Biochemist: The target is a Fis family transcriptional regulator from Aquisalimonas: MNESERKNLEHELNATLGRACEAARGEIPGFQWVTHVMEYGEVTTNIHVVWVFDSNRHLAEALRAGHEAYLNHLTEEALEAAGVTVSDIRQHVDFDSEEECARAHGGDWKLRLTSEPEHVH

The starting nanobody, numbered sequentially, is: QLQLVESGGGLVQAGGSLRLSCTASGSSYRMGWFRQGPGKEREFVASIRWDLGITYYVDSVKGRFTISRDNAKNTLYLQMNSLKSEDTAVYYCAADRFLKGTNASHWGKGTRVTVSS

In silico complex, binder last:
């Protein structure tokens, strides 16, 4: 995929995921926003969509209430609307919280979404 | 560098159980298990979000395998029940920010599991 095609896909994903965000807004306590990360390589293996909640508590409650399947479905529809078909949507959907980002990365979402694992030598 | 060391592999009869372990030298955002059978491509098996405890499984192992962690020991486990001959593979512990398909930034050396019929 060349740079022009990548830019067009980013614009399409912003639009389709924005609509998925609006569909979920107000339905799930604590849900705030959705974002995507597109790593280099083939998009069908390197696209990640992250649904962000305000707190760890609300995130845990949403998962217990079964909202994961609903958000996976919304994500799959949004990706397909942008021309992206994946073999297993569950490998491309993650959940996170503002609370955990604040605790682990000082609220810096760019850092949190791009950080390498840390280790002790 | 994050170091990952697997153990617990071996020979087991079909229908049997094994528990694999992976000790990590540091923290990782997401850890998981992949496997590579003879003459096959490496495939995703299971993963866990270390910080949130959220788990994922490939359909072929769902209900039979359980991924879990022990934060105090910095150790990842894969409990494998109702083993089948097609589960024969080298099992790899892996870590990355996002575990997906065959990609990860850190890999263990692997532990061999052989399921005899």
């Amino acid at each position: 995929m060349n740079e022009s095609e990548r830019k067009n896909l980013e614009h399409e994903l912003n639009a389709t995921l924005g609509r998925a965000c609006e569909a979920a807004r107000g339905e799930i306590p604590g849900f705030q926003w959705v974002t995507h990360v597109m790593e280099y390589g083939e998009v069908t293996t390197n696209i990640h969509v992250v649904w962000v909640f305000d707190s760890n508590r609300h995130l845990a409650e949403a998962l217990r209430a079964g909202h994961e399947a609903y958000l996976n479905h919304l994500t799959e529809e949004a990706l397909e609307a942008a021309g992206v078909t994946v073999s297993d949507i569950r490998q491309h959907v993650d959940f996170d919280s503002e609370e955990e980002c604040a605790r682990a990365h000082g609220g810096d979402w760019k850092l949190r979404l791009t950080s390498e694992p840390e280790h002790v030598h | 560098q994050l170091q990952l060391v697997e153990s617990g592999g071996g020979l087991v009869q079909a229908g049997g159980s094994l528990r694999l372990s992976c000790t990590a030298s540091g923290s990782s955002y997401r850890m998981g298990w992949f496997r590579q059978g003879p003459g096959k491509e490496r495939e995703f098996v299971a993963s866990i979000r270390w910080d949130l405890g959220i788990t994922y499984y490939v359909d072929s192992v769902k209900g039979r395998f359980t991924i879990s962690r022990d934060n105090a020991k910095n150790t990842l486990y894969l409990q494998m029940n109702s083993l089948k001959s097609e589960d024969t593979a080298v099992y790899y512990c892996a870590a990355d920010r996002f575990l997906k398909g065959t990609n990860a930034s850190h890999w263990g050396k692997g532990t061999r599991v052989t399921v005899s019929s």

Structural biologist: All structures and outcomes here are computed predictions, unverified by measurement.

Biochemist: The starting binder has no reliable pose to read contacts from. Does threonine in place of its Arg30 raise, lower or preserve binding?

Structural biologist: Raises it, in the prediction. Thr30 makes no lasting target contact, so removing arginine may be what helps. This variant becomes the working design.

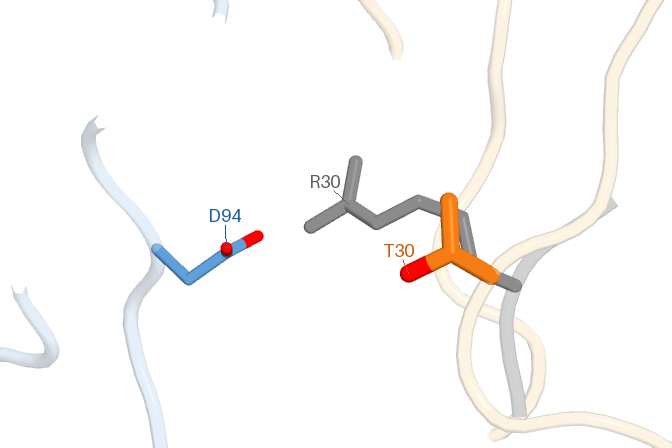
Threonine in place of Arg30, with the old side chain gray, the new one orange and target Asp94 blue. Only one of the repeated predictions is pictured each time, with dashes for its possible hydrogen bonds; some don't hold up in repeat predictions, and the text doesn't count them.

Biochemist: Binder Ser28 rests against target Pro117. Gain, loss or no change from glycine in its place?

Structural biologist: Essentially no predicted change. Glycine only grazes Pro117, perhaps offset by binder Leu2 meeting that proline and binder Tyr29 meeting target Ser115. Ser28 stays.

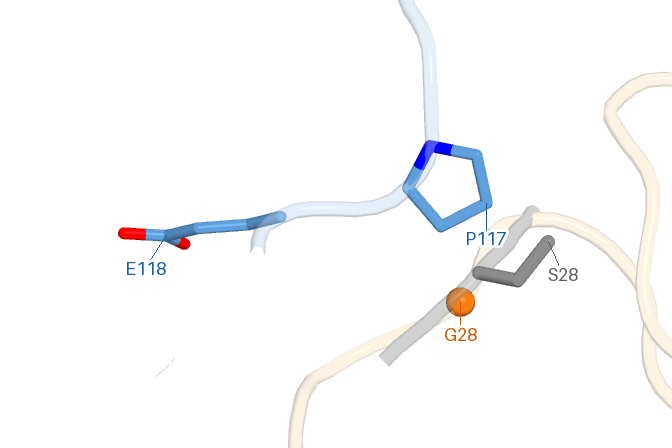
Glycine in place of Ser28, with target Pro117 and Glu118.

Biochemist: Binder Phe98 nestles against target Val37, His48 and Val50. What's the outcome of proline in its place?

Structural biologist: A large predicted reduction, with no dependable pose. Proline probably cannot cover that largely nonpolar strand surface, and may distort the binder's loop.

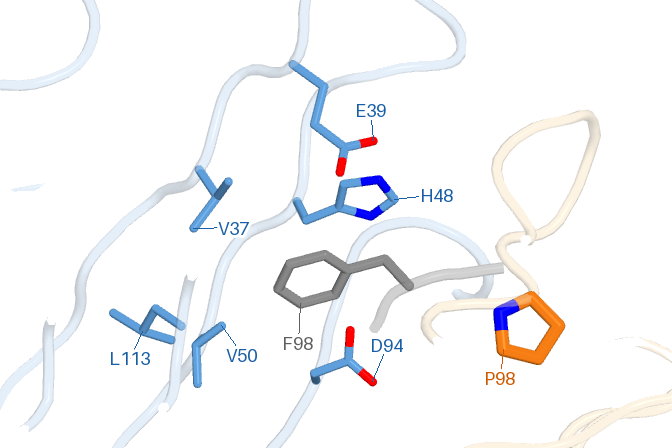
Proline in place of Phe98, overlaid on the earlier pose with target Val37, His48 and Val50.

Biochemist: Would binding be better or worse with leucine in place of Gly101, which just brushes target Gln91?

Structural biologist: Worse, the model suggests. Leucine still hardly reaches Gln91. Binder Leu52 gains contact with target Asn56, while binder Lys100 trades its salt bridge to target Glu39 for packing against Gln91. The loop may need glycine's flexibility.

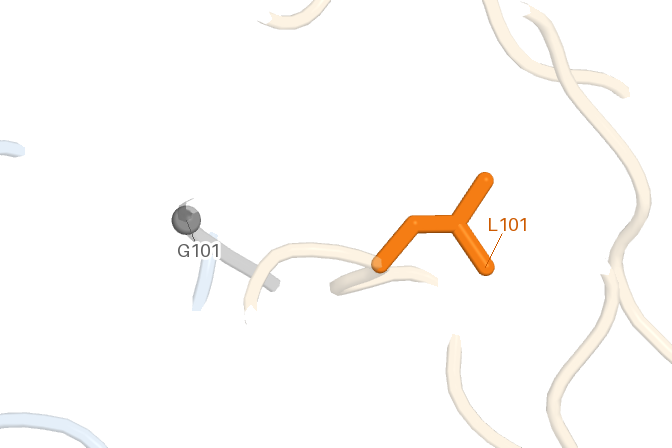
Leucine in place of Gly101, with the old binder overlaid on the new pose.

Biochemist: Binder Tyr29 lies against target His105 and hydrogen-bonds to it. Is binding lost with isoleucine in its place?

Structural biologist: No, a gain is predicted, and the edit is kept. Isoleucine only skims target His105, Arg112 and Ser115, but binder Ser25 gains a backbone-to-backbone hydrogen bond with target Val120. Binder Lys100 gives up its bridge to target Glu39, contacting Gln91 and hydrogen-bonding to Val93's backbone. The smaller side chain may let the binder settle better.

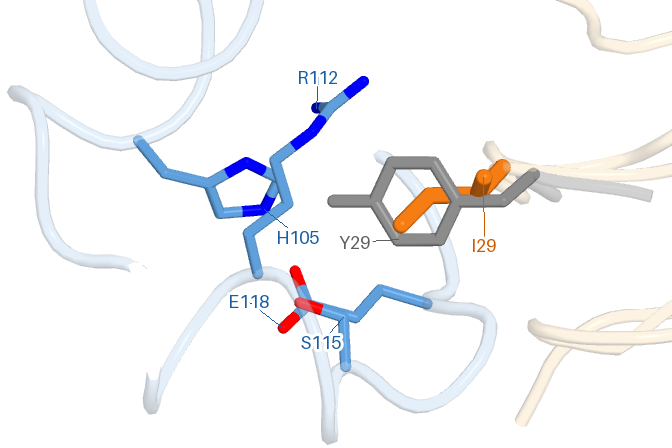
Isoleucine in place of Tyr29, with target His105, Arg112 and Ser115.

Biochemist: Binder Thr30 has no consistent target partner. Does restoring arginine in its place raise, lower or preserve binding?

Structural biologist: Lowers it, as modelled, although arginine forms a salt bridge with target Asp94. That contact doesn't explain the decline. Thr30 stays.

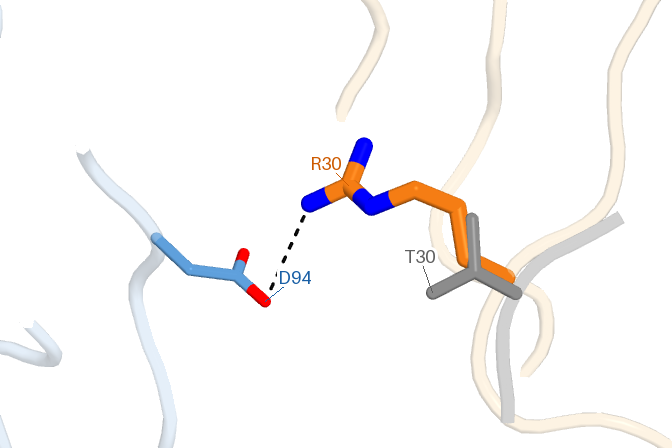
Arginine in place of Thr30, with target Asp94.

Biochemist: Binder Ile54 sits against target Leu59 and Leu63. Gain, loss or no change from asparagine in its place?

Structural biologist: A large predicted loss. Asparagine merely grazes Leu63, and binder Ser25 loses its hydrogen bond to target His119. A polar amide probably suits these greasy helix residues poorly.

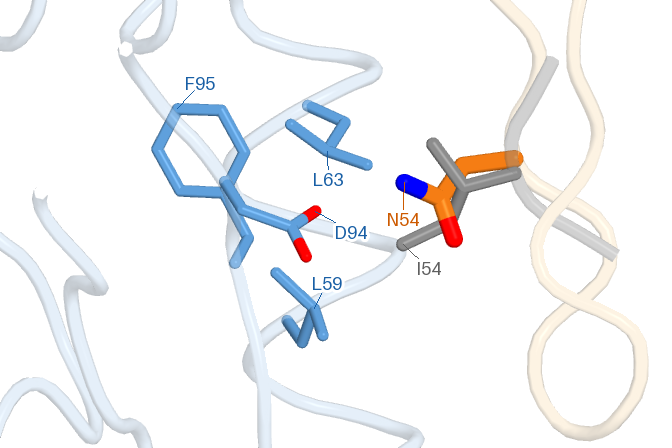
Asparagine in place of Ile54, with target Leu59 and Leu63.

Biochemist: Binder Arg49 forms salt bridges with target Asp94 and Asp96 and hydrogen-bonds to Phe95's backbone, close to the target's positive Arg112. What's the outcome of lysine in its place?

Structural biologist: A predicted improvement, so Lys49 joins the working design. It packs against Asp94 and keeps that bridge, while binder Leu52 gains contact with target Asp96. Lysine may supply the useful charge with less repulsion from Arg112.

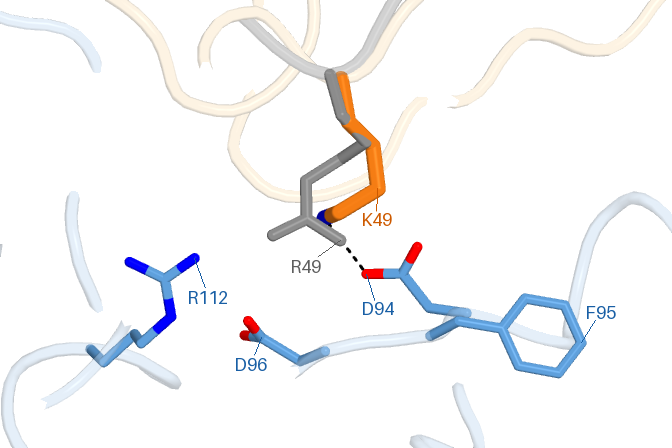
Lysine in place of Arg49, with target Asp94, Phe95, Asp96 and Arg112.

Biochemist: Binder Leu52 touches target Leu59, Asp96 and Glu100. Would binding be better or worse with tyrosine in its place?

Structural biologist: Much worse, by prediction. Tyrosine keeps Leu59 and Asp96 and hydrogen-bonds to target Phe95's backbone, but leaves Glu100, and binder Ser25 loses its bond to target His119. The ring may be too bulky.

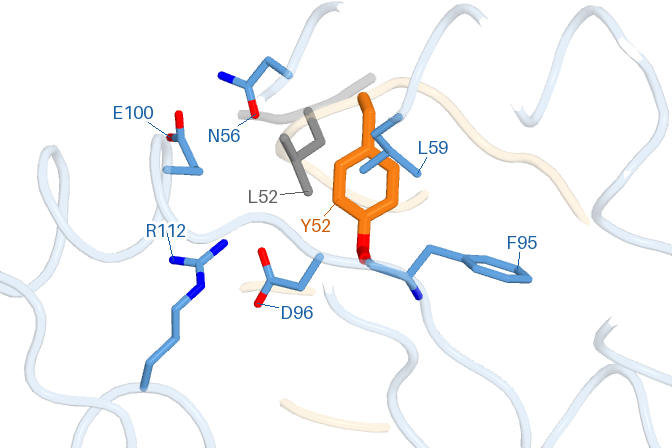
Tyrosine in place of Leu52, with target Leu59, Phe95, Asp96 and Glu100.

Biochemist: Is binding lost with tyrosine in place of Phe98, which now covers target Val37, His48, Val50 and Asp94?

Structural biologist: Yes, predicted binding declines sharply. Tyrosine retains only Val50 and Asp94, and binder Leu52 comes away from target Leu59 and Asp96. The added hydroxyl probably keeps the ring from seating properly.

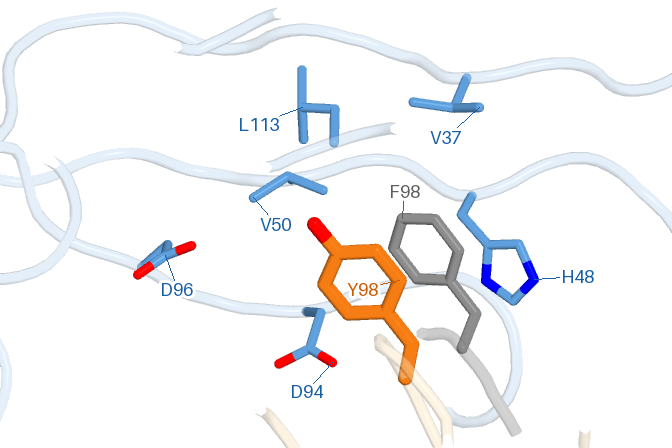
Tyrosine in place of Phe98, with target Val37, His48, Val50 and Asp94.

Biochemist: Does isoleucine in place of Leu52, against target Leu59, Asp96 and Glu100, raise, lower or preserve binding?

Structural biologist: Lowers it greatly, in the model. Isoleucine holds Leu59 and Glu100 but misses Asp96. Both side chains are nonpolar and equal in size, so the branch position seems to matter.

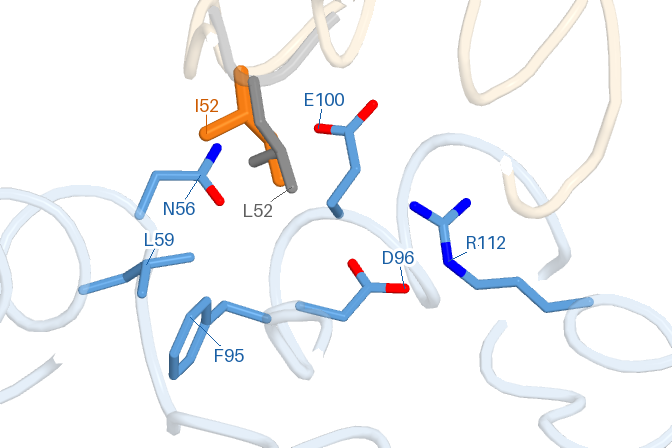
Isoleucine in place of Leu52, with target Leu59, Asp96 and Glu100.

Biochemist: Gain, loss or no change from aspartate in place of Leu52, beside those same three target residues?

Structural biologist: A heavy computed loss, leaving no trustworthy pose. Aspartate removes nonpolar surface and is probably repelled by target Asp96 and Glu100.

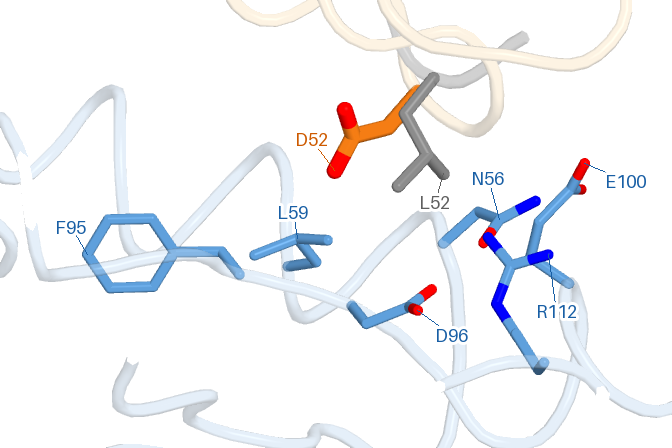
Aspartate in place of Leu52, overlaid on the earlier pose with target Leu59, Asp96 and Glu100.

Biochemist: Binder Arg97 forms salt bridges with target Asp94 and Asp96, and hydrogen-bonds to target Arg112's backbone despite their like charges. What's the outcome of methionine in its place?

Structural biologist: A steep predicted reduction. The pose shifts, putting methionine against target Leu59, Asp96 and Glu100, and binder Ser25 loses its bonds to target His119 and Val120. Arginine's charge likely anchors the binder's orientation.

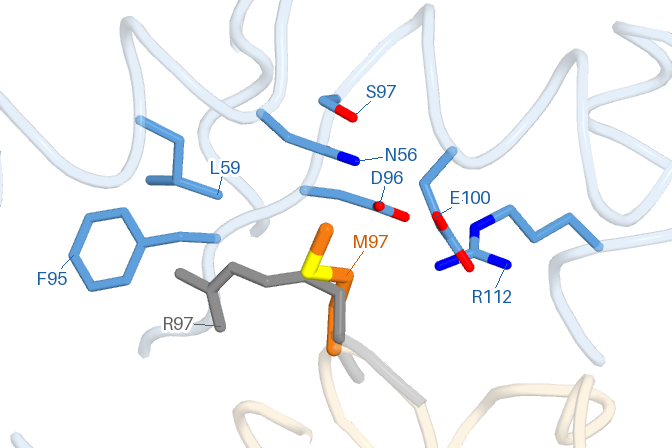
Methionine in place of Arg97, with the old binder overlaid on the new pose beside target Leu59, Asp96 and Glu100.

Biochemist: Would binding be better or worse with phenylalanine in place of Arg97, the partner of those target aspartates?

Structural biologist: Far worse is the expectation, and no convincing pose emerges. A neutral ring presumably cannot substitute for the salt bridges.

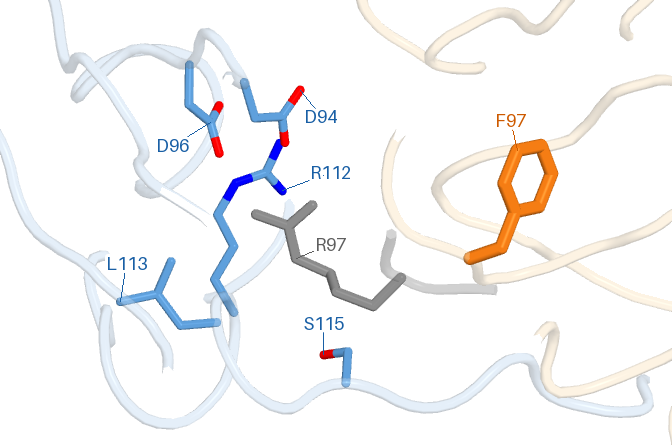
Phenylalanine in place of Arg97, overlaid on the earlier pose with target Asp94, Asp96 and Arg112.

Biochemist: Binder Tyr56 hydrogen-bonds to target Asp88 and leans on Arg90. Is binding lost with glycine in its place?

Structural biologist: No, it's predicted to be roughly preserved. Glycine has no persistent contact, and binder Lys49 stops packing against target Asp94. Tyrosine's contacts seem dispensable, though the working design retains it.

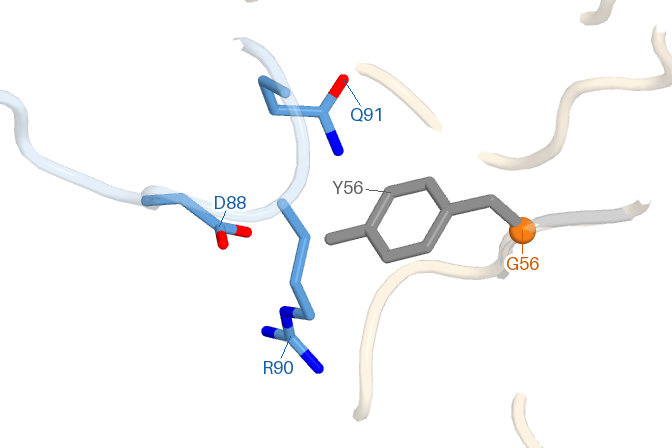
Glycine in place of Tyr56, with target Asp88 and Arg90.

Biochemist: Does glutamate in place of Arg97, which pairs with target Asp94 and Asp96, raise, lower or preserve binding?

Structural biologist: Lowers it severely, according to the model, which cannot place the binder reliably. Reversing the charge probably turns attraction into repulsion.

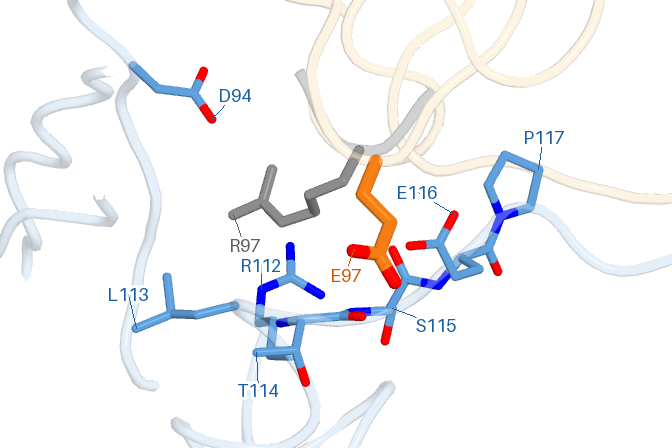
Glutamate in place of Arg97, overlaid on the earlier pose with target Asp94, Arg112 and Glu116.

Biochemist: Gain, loss or no change from methionine in place of Leu52, which fits against target Leu59, Asp96 and Glu100?

Structural biologist: A large predicted loss, despite new hydrogen bonds elsewhere. Methionine keeps only Asp96, and binder Lys49 loses its packing against target Asp94. A flexible, unbranched chain apparently cannot reproduce leucine's fit.

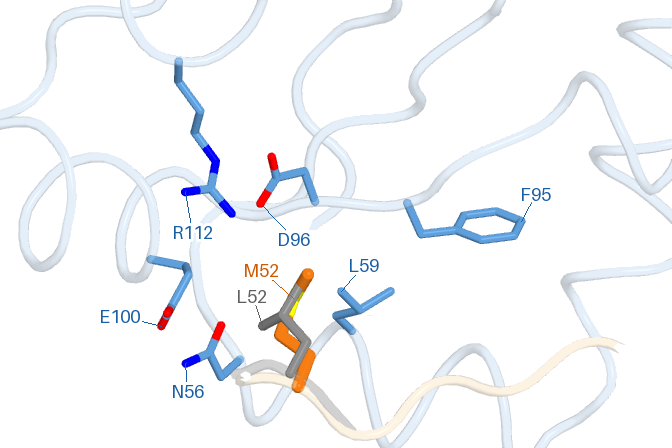
Methionine in place of Leu52, with target Leu59, Asp96 and Glu100.

Biochemist: Binder Ile29 lightly brushes target His105, Arg112 and Ser115. What's the outcome of asparagine in its place?

Structural biologist: A major reduction in modelled binding. Asparagine still skims Arg112 and Ser115, and binder Asp51 gains a salt bridge to Arg112. However, binder Leu52 and Ile54 both leave target Leu59, and binder Lys49 no longer packs against target Asp94. Position 29 may influence how the neighboring loop sits.

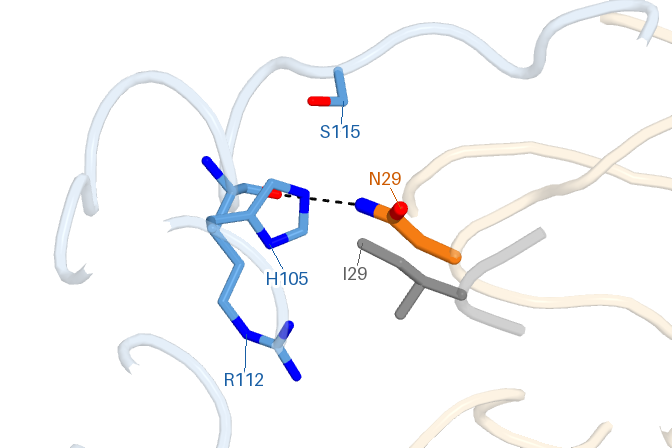
Asparagine in place of Ile29, with target His105, Arg112 and Ser115.

Biochemist: Which design comes out best overall?

Structural biologist: The one with threonine in place of Arg30, isoleucine in place of Tyr29 and lysine in place of Arg49. It is predicted to bind far better than the start, with moderate confidence in its interface.

Its sequence is: QLQLVESGGGLVQAGGSLRLSCTASGSSITMGWFRQGPGKEREFVASIKWDLGITYYVDSVKGRFTISRDNAKNTLYLQMNSLKSEDTAVYYCAADRFLKGTNASHWGKGTRVTVSS

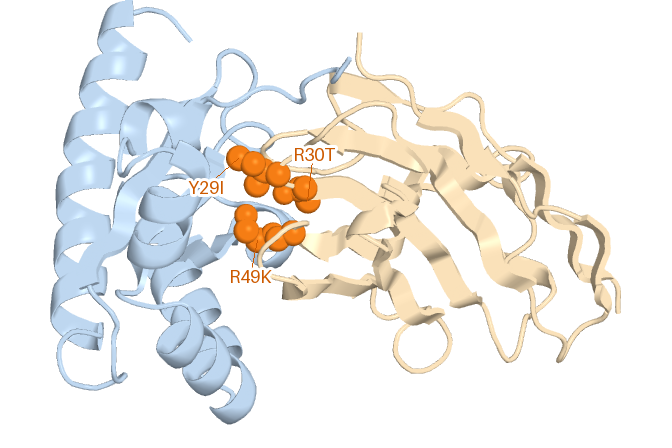
The final complex, with the target pale blue, the binder pale orange and the edited side chains as orange spheres.

Biochemist: What does this target want from a binder?

Structural biologist: The predictions favor positive charge facing its acidic strand: binder Arg97 against target Asp94 and Asp96, and lysine over arginine at binder position 49. They also favor closely fitting nonpolar side chains: binder Phe98 on target Val37, His48 and Val50, binder Leu52 on target Leu59, Asp96 and Glu100, and binder Ile54 on target Leu59 and Leu63. Binder Ser25 and Ser27 add backbone hydrogen bonds to the target's tail, though no edit tests them directly.

Isoleucine at binder position 29 and threonine at 30 are preferred despite little direct contact, while position 56 tolerates losing its ring. The predictions argue against removing the positive charge at 97, arginine at 30, asparagine at 29 or 54, and leucine at 101. At 52 and 98, even close chemical relatives fare much worse, so shape appears to matter as well as nonpolar character.